Student: A lone cysteine sits in the binding site of our target, a cell division inhibitor protein from Enterobacteriaceae. The binder is an antibody Fv, numbered sequentially along each chain.

Target: MKHQHYGTMEVIRQCAVPGTMVKYNDRIYKATANTRGKLTLTNIRENITIRDLVIEIYLDGKGEPLTN

Starting binder: VH: EVQLLESGGGLVQPGGSLRLSCAASGFTFSDYHMSWVRQAPGKGLEWVSSIGYDGGRKYYADSVKGRFTISRDNSKNTLYLQMNSLRAEDTAVYYCARLDSTSGYRSYPLDVWGQGTTVTVSS VL: QAVLTQPASLSASPGASASLTCTLRSGLSVGKRNIYWYQQKPGSPPQYLLRYKSDSDKQQGSGVPSRFSGSKDASANAGILLISGLQSEDEADYYCMIGFYPVSVFGGGTKLTVL

Structure prediction before any mutation:
Amino acid sequence: MKHQHYGTMEVIRQCAVPGTMVKYNDRIYKATANTRGKLTLTNIRENITIRDLVIEIYLDGKGEPLTN
Amino acid sequence: EVQLLESGGGLVQPGGSLRLSCAASGFTFSDYHMSWVRQAPGKGLEWVSSIGYDGGRKYYADSVKGRFTISRDNSKNTLYLQMNSLRAEDTAVYYCARLDSTSGYRSYPLDVWGQGTTVTVSS
Amino acid sequence: QAVLTQPASLSASPGASASLTCTLRSGLSVGKRNIYWYQQKPGSPPQYLLRYKSDSDKQQGSGVPSRFSGSKDASANAGILLISGLQSEDEADYYCMIGFYPVSVFGGGTKLTVL
């Protein structure tokens, strides 16, 4: 099954509920925790924590945040 | 005519609960994301919660997370806000608002607002 | 620090222009994002005025007069609502917003007085 390209959107960090797919430093991550001021992101290579106020999230085919 | 009508506000003590309703008419409710926005007396607008068109995704302001629950019943064209553990700072006019998905790519202005329902939390 | 900052009040004469600013905090760029504007008169709900992303990507709200327009000042990291030909009926509170869905963030609002 092919994935269609649905793009990204800049949002406030608060939008990244756990499971949200996030683009950061040209890499793909999944949000795993989003507590006051900290967003935890994971992929197969690393776990990182960011405090960026603006983040870039992936969108699904309906224009909603892509989750995994 | 596109309309949103809130109800369920009232006077309640701290720690109490209220359930707000927003009746939608004049459009296909199930096609639209919806939001609750509140305004404390003499203050500005504060976003409270949003819900996806199908009720799947729900988002909350930090100030209400864990206390408020947004929901919708698309068969009844109705949006809900269950408010638990109410505090004095929750005193406000609560507006129901529709997001316009036709305004442009990745653009969803709050294009239709209800008249609001007043919640007063006072001991 | 607030996410969006608007001056609390602004006064202008009938027939003049008013320029209402909405400044984004450090860490947010006004650049490639939509800035939404709402008008609220006393005793009434807010009404959608317009959004502005760029001159080629903008939208006027239904029934909103063309004397309301949006722009940006990139050097100030601000969205701008311009109201030309001010009329007494333009006296209202004006809110900027970003986010729209899934999360919306409003500015504190500017009270525009037309004297």
């Amino acid at each position: 099954m092919k994935h269609q390209h649905y793009g990204t959107m800049e949002v406030i960090r608060q939008c990244a509920v756990p499971g949200t797919m996030v683009k950061y430093n040209d890499r793909i991550y999944k949000a795993t925790a989003n507590t006051r001021g900290k967003l935890t992101l994971t992929n197969i290579r690393e776990n990182i924590t960011i405090r960026d106020l603006v983040i870039e999230i992936y969108l699904d085919g309906k224009g909603e945040p892509l989750t995994n | 005519e596109v309309q949103l009508l809130e109800s369920g506000g009232g006077l309640v003590q701290p720690g109490g609960s209220l359930r707000l309703s927003c009746a939608a008419s004049g459009f296909t409710f199930s096609d639209y994301h919806m939001s609750w926005v509140r305004q404390a007396p003499g203050k500005g607008l504060e976003w409270v919660s949003s819900i996806g068109y199908d009720g799947g995704r729900k988002y909350y302001a930090d100030s209400v997370k864990g206390r408020f629950t947004i929901s919708r019943d698309n068969s009844k064209n109705t949006l809900y806000l269950q408010m638990n553990s109410l505090r004095a700072e929750d005193t406000a006019v609560y507006y129901c608002a529709r997001l316009d998905s036709t305004s442009g790519y990745r653009s969803y202005p709050l294009d239709v607002w209800g008249q609001g329902t007043t919640v007063t939390v006072s001991s | 620090q607030a996410v969006l900052t608007q001056p609390a009040s602004l006064s202008a004469s009938p027939g003049a222009s008013a320029s209402l600013t909405c400044t984004l905090r450090s860490g947010l760029s006004v650049g490639k994002r939509n800035i939404y504007w709402y008008q609220q008169k006393p005793g009434s709900p807010p009404q959608y005025l317009l959004r502005y992303k760029s001159d080629s990507d903008k939208q006027q709200g239904s029934g909103v007069p063309s004397r309301f327009s949006g722009s940006k000042d990139a050097s100030a990291n601000a969205g701008i609502l311009l109201i030309s030909g001010l009329q007494s009926e333009d006296e209202a509170d004006y809110y900027c917003m970003i986010g729209f869905y899934p999360v919306s963030v409003f500015g504190g609002g500017t009270k525009l007085t037309v004297l």

Tutor: That cysteine is target Cys15, on a helix. All the structures and binding effects we discuss are computed predictions, not experimental findings.

Student: The first trial is heavy-chain Arg106His. The arginine touches target Thr8 and Leu59 and hydrogen-bonds to the Thr8 backbone. Does histidine improve binding?

Tutor: No, predicted binding is worse, so the starting design remains our reference. No reliable pose emerges, but histidine may lack arginine's reach.

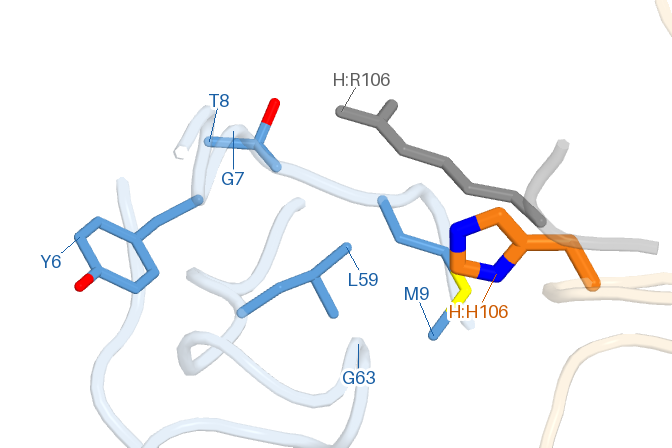
Heavy-chain Arg106His, with the old side chain gray, the new one orange, and target residues including Thr8 and Leu59 blue. Each close-up shows one of several predicted models, with close polar atoms joined by dashes; only those that persist from model to model count as bonds in the text.

Student: Light-chain Pro102 rests against target Cys15 and Pro65. How would binding shift with Pro102Gly?

Tutor: It would probably strengthen, and this becomes the reference. Glycine makes no steady contact, but the binder repositions. Heavy-chain Tyr59 reaches target Cys15, and heavy-chain Asp62 forms a salt bridge with target Arg13, while hydrogen bonds to target Lys62 and Thr8 disappear. A more flexible loop may permit the new fit.

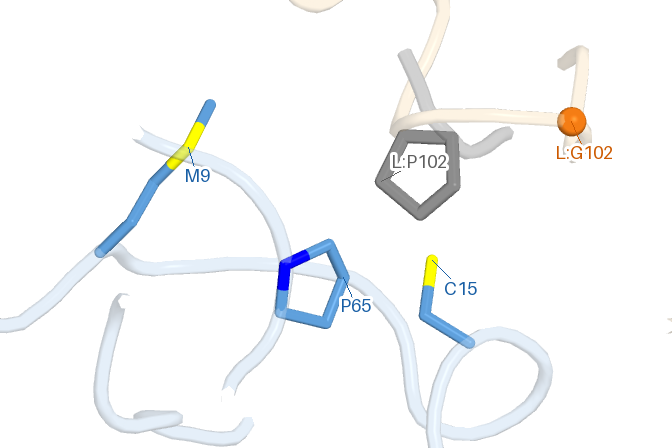
Light-chain Pro102Gly beside target Met9, Cys15 and Pro65.

Student: Heavy-chain Arg106 now touches target Gly63. Light-chain Phe100 covers target Val11, Ile12 and Cys15, and its neighbour Tyr101 meets target Glu64 and Pro65. Does combining Arg106Asn, Phe100His and Tyr101Arg hurt?

Tutor: Yes, it hurts predicted binding. The pose is uncertain, though losing two aromatic contacts to more polar residues could contribute.

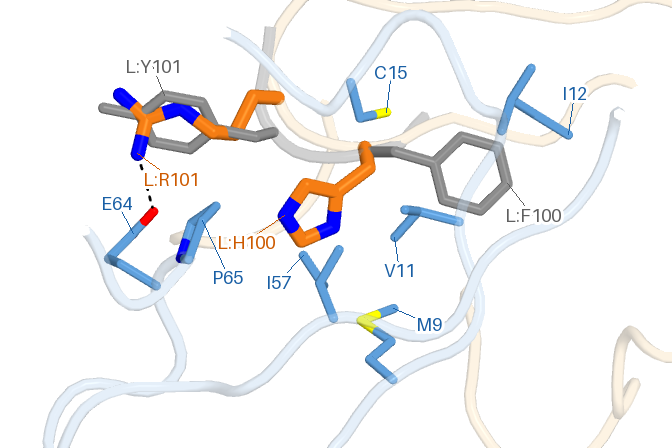
Light-chain Phe100His and Tyr101Arg near target Val11, Ile12, Cys15 and Pro65.

Student: How does light-chain Phe100Tyr alone, at that same target patch, compare with the reference?

Tutor: It probably underperforms. There is no dependable pose, but the added hydroxyl may be hard to accommodate among nonpolar side chains.

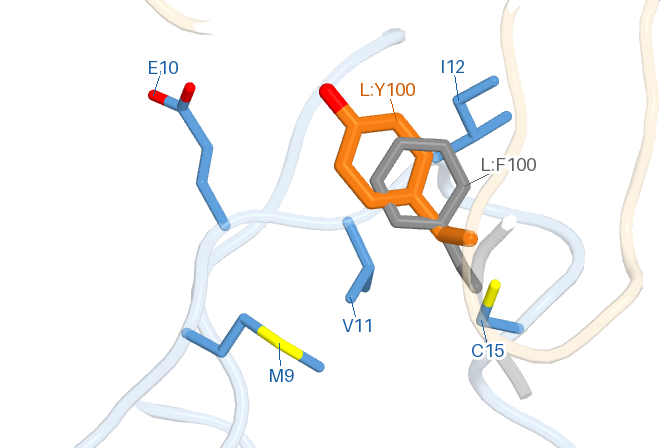
Light-chain Phe100Tyr with target Val11, Ile12 and Cys15.

Student: Light-chain Leu28 touches target Val54, light-chain Arg33 grazes target Glu10, and light-chain Phe100 still covers its patch. Do Leu28Phe, Arg33Phe and Phe100Ser together tighten or loosen the modelled complex?

Tutor: They tighten it greatly in the model, and all three enter the reference. Both new rings contact target Val54, and light-chain Phe28 also reaches target Leu53. The serine fits against target Val11 and Ile12, hydrogen-bonding to the Ile12 backbone. Light-chain Lys32 and Ile98 gain contacts with target Glu10 and Ile12, respectively. Broader hydrophobic coverage and a closer approach to the strand may both help, but no single mutation can take the credit.

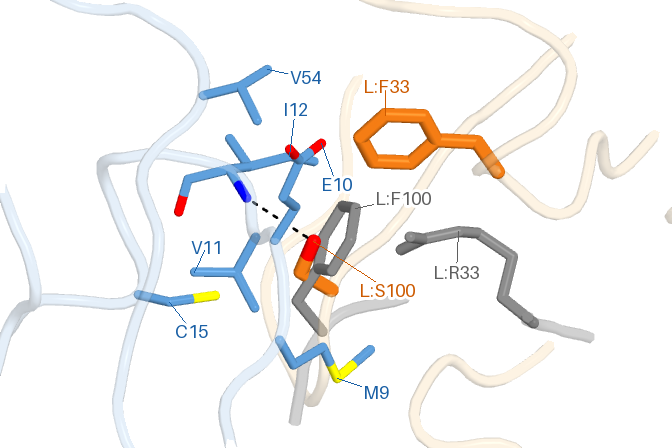
Light-chain Phe100Ser and Arg33Phe near target Glu10, Val11, Ile12 and Val54.

Student: Light-chain Lys32 has a salt bridge to target Glu10, while light-chain Ile98 and Ser100 meet target Ile12. What is the net effect of Lys32Glu, Ile98Phe and Ser100Ile?

Tutor: A large predicted loss in binding, without a trustworthy pose. Glutamate may repel target Glu10, and the bulkier residues may crowd target Ile12.

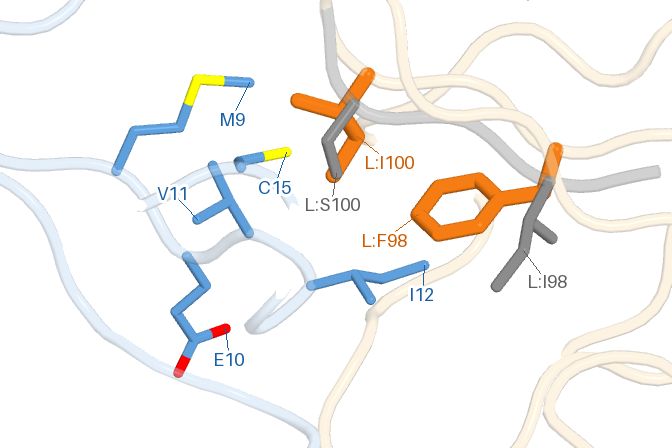
Light-chain Ser100Ile and Ile98Phe around target Val11, Ile12 and Cys15.

Student: Heavy-chain Tyr59 lies against target Cys15 and Val17, while light-chain Lys32 and Phe33 hold target Glu10 and Val54. Does combining Tyr59Trp, Lys32Asn and Phe33Leu improve binding?

Tutor: No, predicted binding is far worse. Tryptophan keeps both contacts and adds a hydrogen bond to the target Cys15 backbone, and leucine still meets target Val54. However, asparagine gives up the salt bridge, and some packing on target Leu53 and Ile12 disappears. Those losses may outweigh the gains.

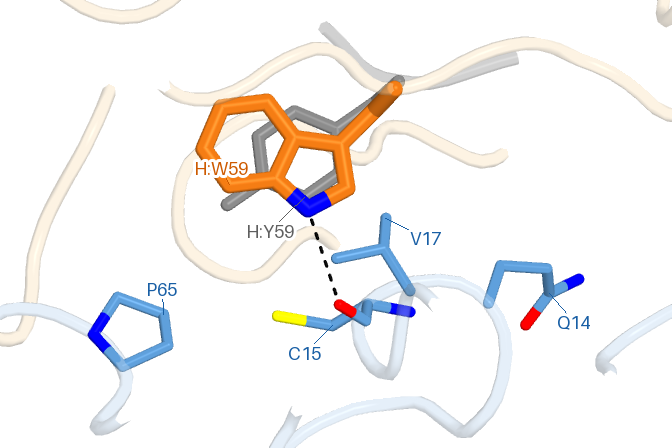
Heavy-chain Tyr59Trp beside target Gln14, Cys15, Val17 and Pro65.

Student: Heavy-chain Tyr53 has no lasting target contact in the reference. How would binding shift with Tyr53Ser?

Tutor: It would probably not shift, and the tyrosine stays. Serine also finds no steady partner, which likely explains the tolerance.

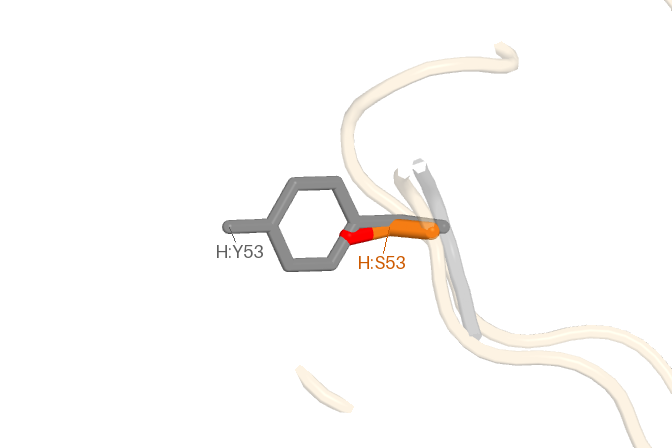
Heavy-chain Tyr53Ser, with no target residue close enough to draw.

Student: Heavy-chain Arg106 now touches target Met9, light-chain Ser100 bonds to target Ile12, and light-chain Gly102 has no stable contact. Do Arg106Gly, Ser100Leu and Gly102Pro together hurt?

Tutor: Yes, predicted binding suffers badly. No convincing pose results, but leucine cannot make serine's side-chain hydrogen bond, and proline reverses an earlier favourable mutation, so either may contribute.

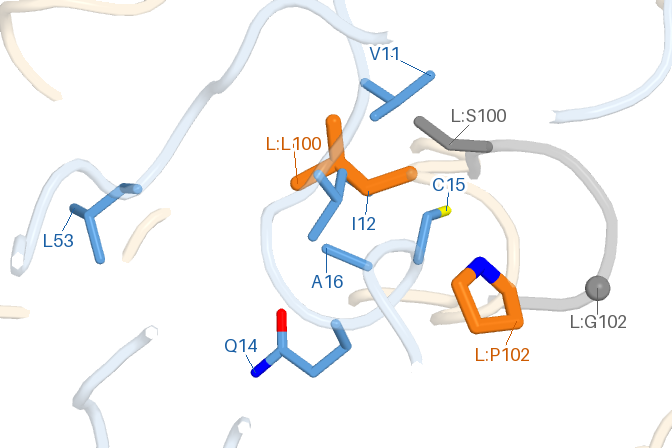
Light-chain Ser100Leu and Gly102Pro laid onto the reference pose, near target Val11, Ile12 and Cys15.

Student: Light-chain Phe28 and Phe33 cover the target's Leu53 and Val54 patch, and light-chain Ser100 sits against target Val11 and Ile12. How does a variant with Phe28Leu, Phe33Tyr and Ser100Gln compare?

Tutor: It probably underperforms the reference by a wide margin. Leucine keeps the patch contacts, but tyrosine leaves target Val54 to hydrogen-bond with target Glu10. Glutamine bonds to the target backbone at Glu10 and Ile12, yet no longer packs against Ile12. The new hydrogen bonds apparently fail to repay the lost packing.

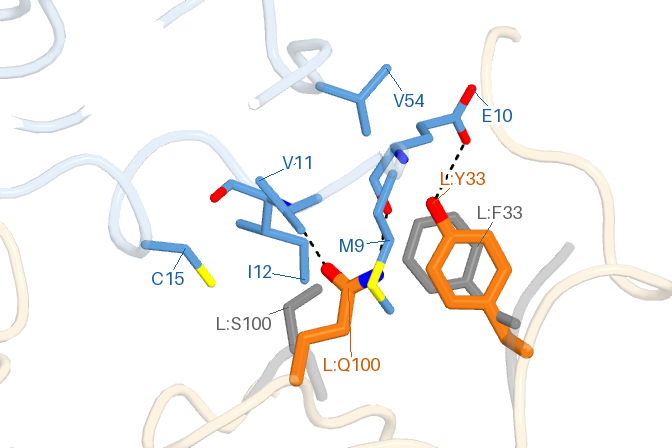
Light-chain Ser100Gln and Phe33Tyr with target Glu10, Ile12 and Val54.

Student: Light-chain Ile98 touches target Ile12. Does Ile98Val tighten or loosen the complex?

Tutor: Neither; modelled binding is about the same, so isoleucine stays. Valine only brushes target Ile12, but light-chain Phe28 now reaches that residue, perhaps compensating.

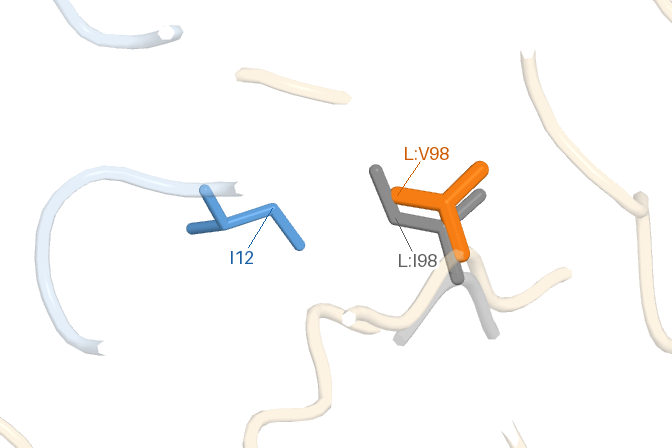
Light-chain Ile98Val next to target Ile12.

Student: What is the net effect of light-chain Phe33Tyr alone, changing the ring that rests on target Val54?

Tutor: A large net loss in predicted binding. The pose is unresolved, but the only addition is a hydroxyl, suggesting that this position suits a nonpolar ring.

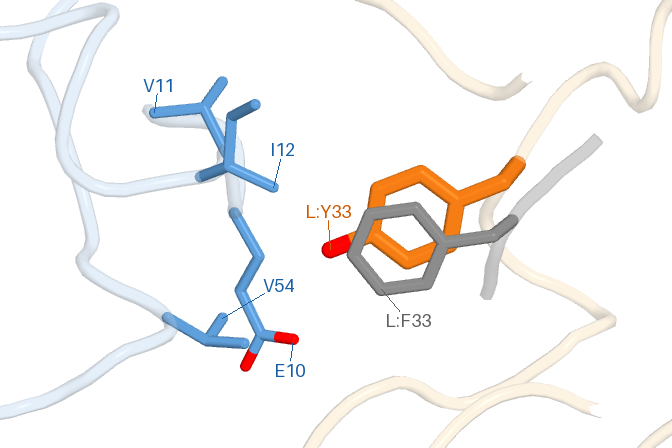
Light-chain Phe33Tyr near target Glu10, Val11, Ile12 and Val54.

Student: Does heavy-chain Tyr59Arg, replacing the ring against target Cys15 and Val17, improve binding?

Tutor: No, it makes predicted binding much worse. Arginine retains target Val17 but loses Cys15, and heavy-chain Arg57 loses its hydrogen bond to the target Pro65 backbone. The ring may both cover the cysteine and steady its own loop.

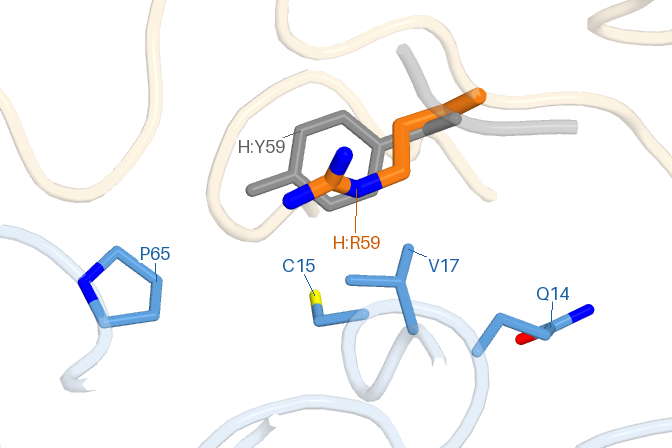
Heavy-chain Tyr59Arg with target Cys15, Val17 and Pro65.

Student: In the reference, heavy-chain Arg57 makes that bond plus salt bridges to target Asp60 and Glu64. Heavy-chain Arg106 touches target Met9. Light-chain Tyr101 contacts target Met9, Val11, Glu64 and Pro65 and bonds to the Gly63 backbone. How would binding shift with Arg57Asn, Arg106Met and Tyr101Leu?

Tutor: It would likely weaken. Methionine and leucine preserve much of the packing, but asparagine only skims target Glu64. Losing the salt bridges and backbone hydrogen bonds is a plausible cause.

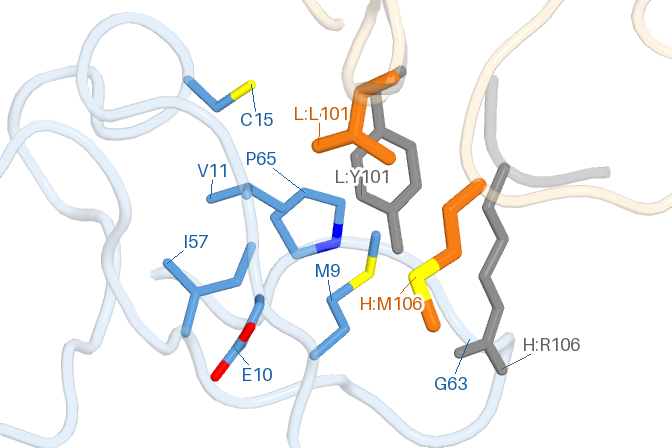
Light-chain Tyr101Leu and heavy-chain Arg106Met near target Met9, Val11, Gly63 and Pro65.

Student: Heavy-chain His33, Gly56 and Tyr105 all lack steady target contacts. Do His33Tyr, Gly56Ser and Tyr105Ile together hurt binding?

Tutor: No, they are predicted to help, and all three are kept. The new tyrosine hydrogen-bonds to target Glu64, which also gains a salt bridge from heavy-chain Arg106, although light-chain Val105 loses contact with target Ile12. The serine and isoleucine have no steady target partners. Better pairing with that glutamate may explain the gain, but the trial does not isolate His33Tyr.

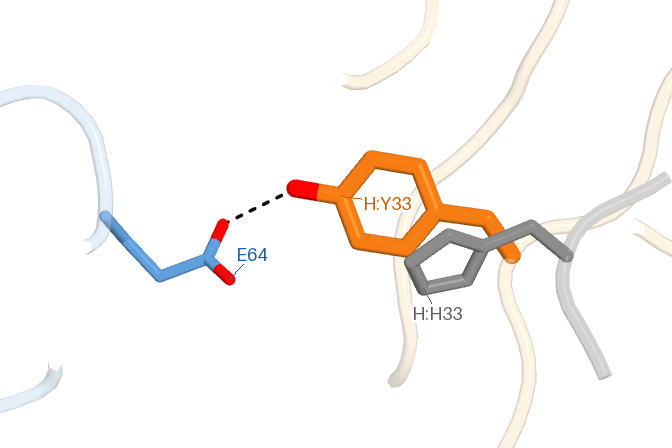
Heavy-chain His33Tyr beside target Glu64.

Student: Which design is best overall?

Tutor: That one, with predicted binding far better than at the start. It carries heavy-chain His33Tyr, Gly56Ser and Tyr105Ile, and light-chain Leu28Phe, Arg33Phe, Phe100Ser and Pro102Gly.

Final binder: VH: EVQLLESGGGLVQPGGSLRLSCAASGFTFSDYYMSWVRQAPGKGLEWVSSIGYDGSRKYYADSVKGRFTISRDNSKNTLYLQMNSLRAEDTAVYYCARLDSTSGIRSYPLDVWGQGTTVTVSS VL: QAVLTQPASLSASPGASASLTCTLRSGFSVGKFNIYWYQQKPGSPPQYLLRYKSDSDKQQGSGVPSRFSGSKDASANAGILLISGLQSEDEADYYCMIGSYGVSVFGGGTKLTVL

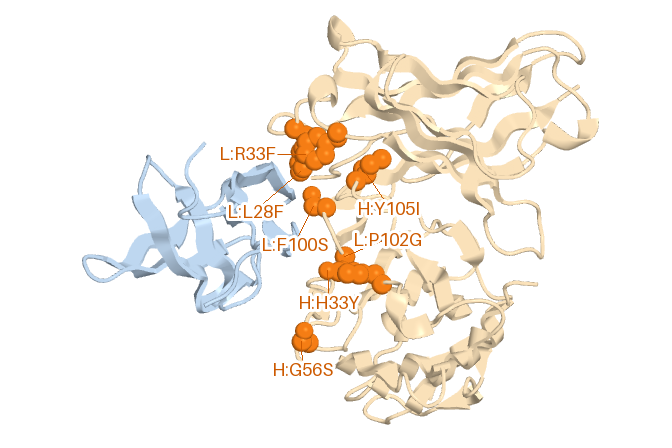
The whole final complex, with the target pale blue, the binder pale orange, and side chains that differ from the start as orange spheres.

Student: So what does this target want from a binder?

Tutor: The predictions favour nonpolar rings at light-chain 28 and 33 over the target's Leu53 and Val54 patch, and light-chain Lys32 opposite target Glu10. They favour a small hydrogen-bonding serine at light-chain 100 beside target Ile12, with glycine at light-chain 102. Heavy-chain Tyr59 and light-chain Tyr101 and Val103 surround target Cys15, while heavy-chain Tyr33, Arg57 and Arg106 supply hydrogen bonds and positive charge around target Glu64.

The clearest things to avoid, from single mutations, are tyrosine at light-chain 33, proline at light-chain 102 and arginine at heavy-chain 59. Histidine at heavy-chain 106 also fares worse in the starting design. Bulk at light-chain 100 and removal of salt bridges look unfavourable too, though that evidence comes mostly from combined mutations.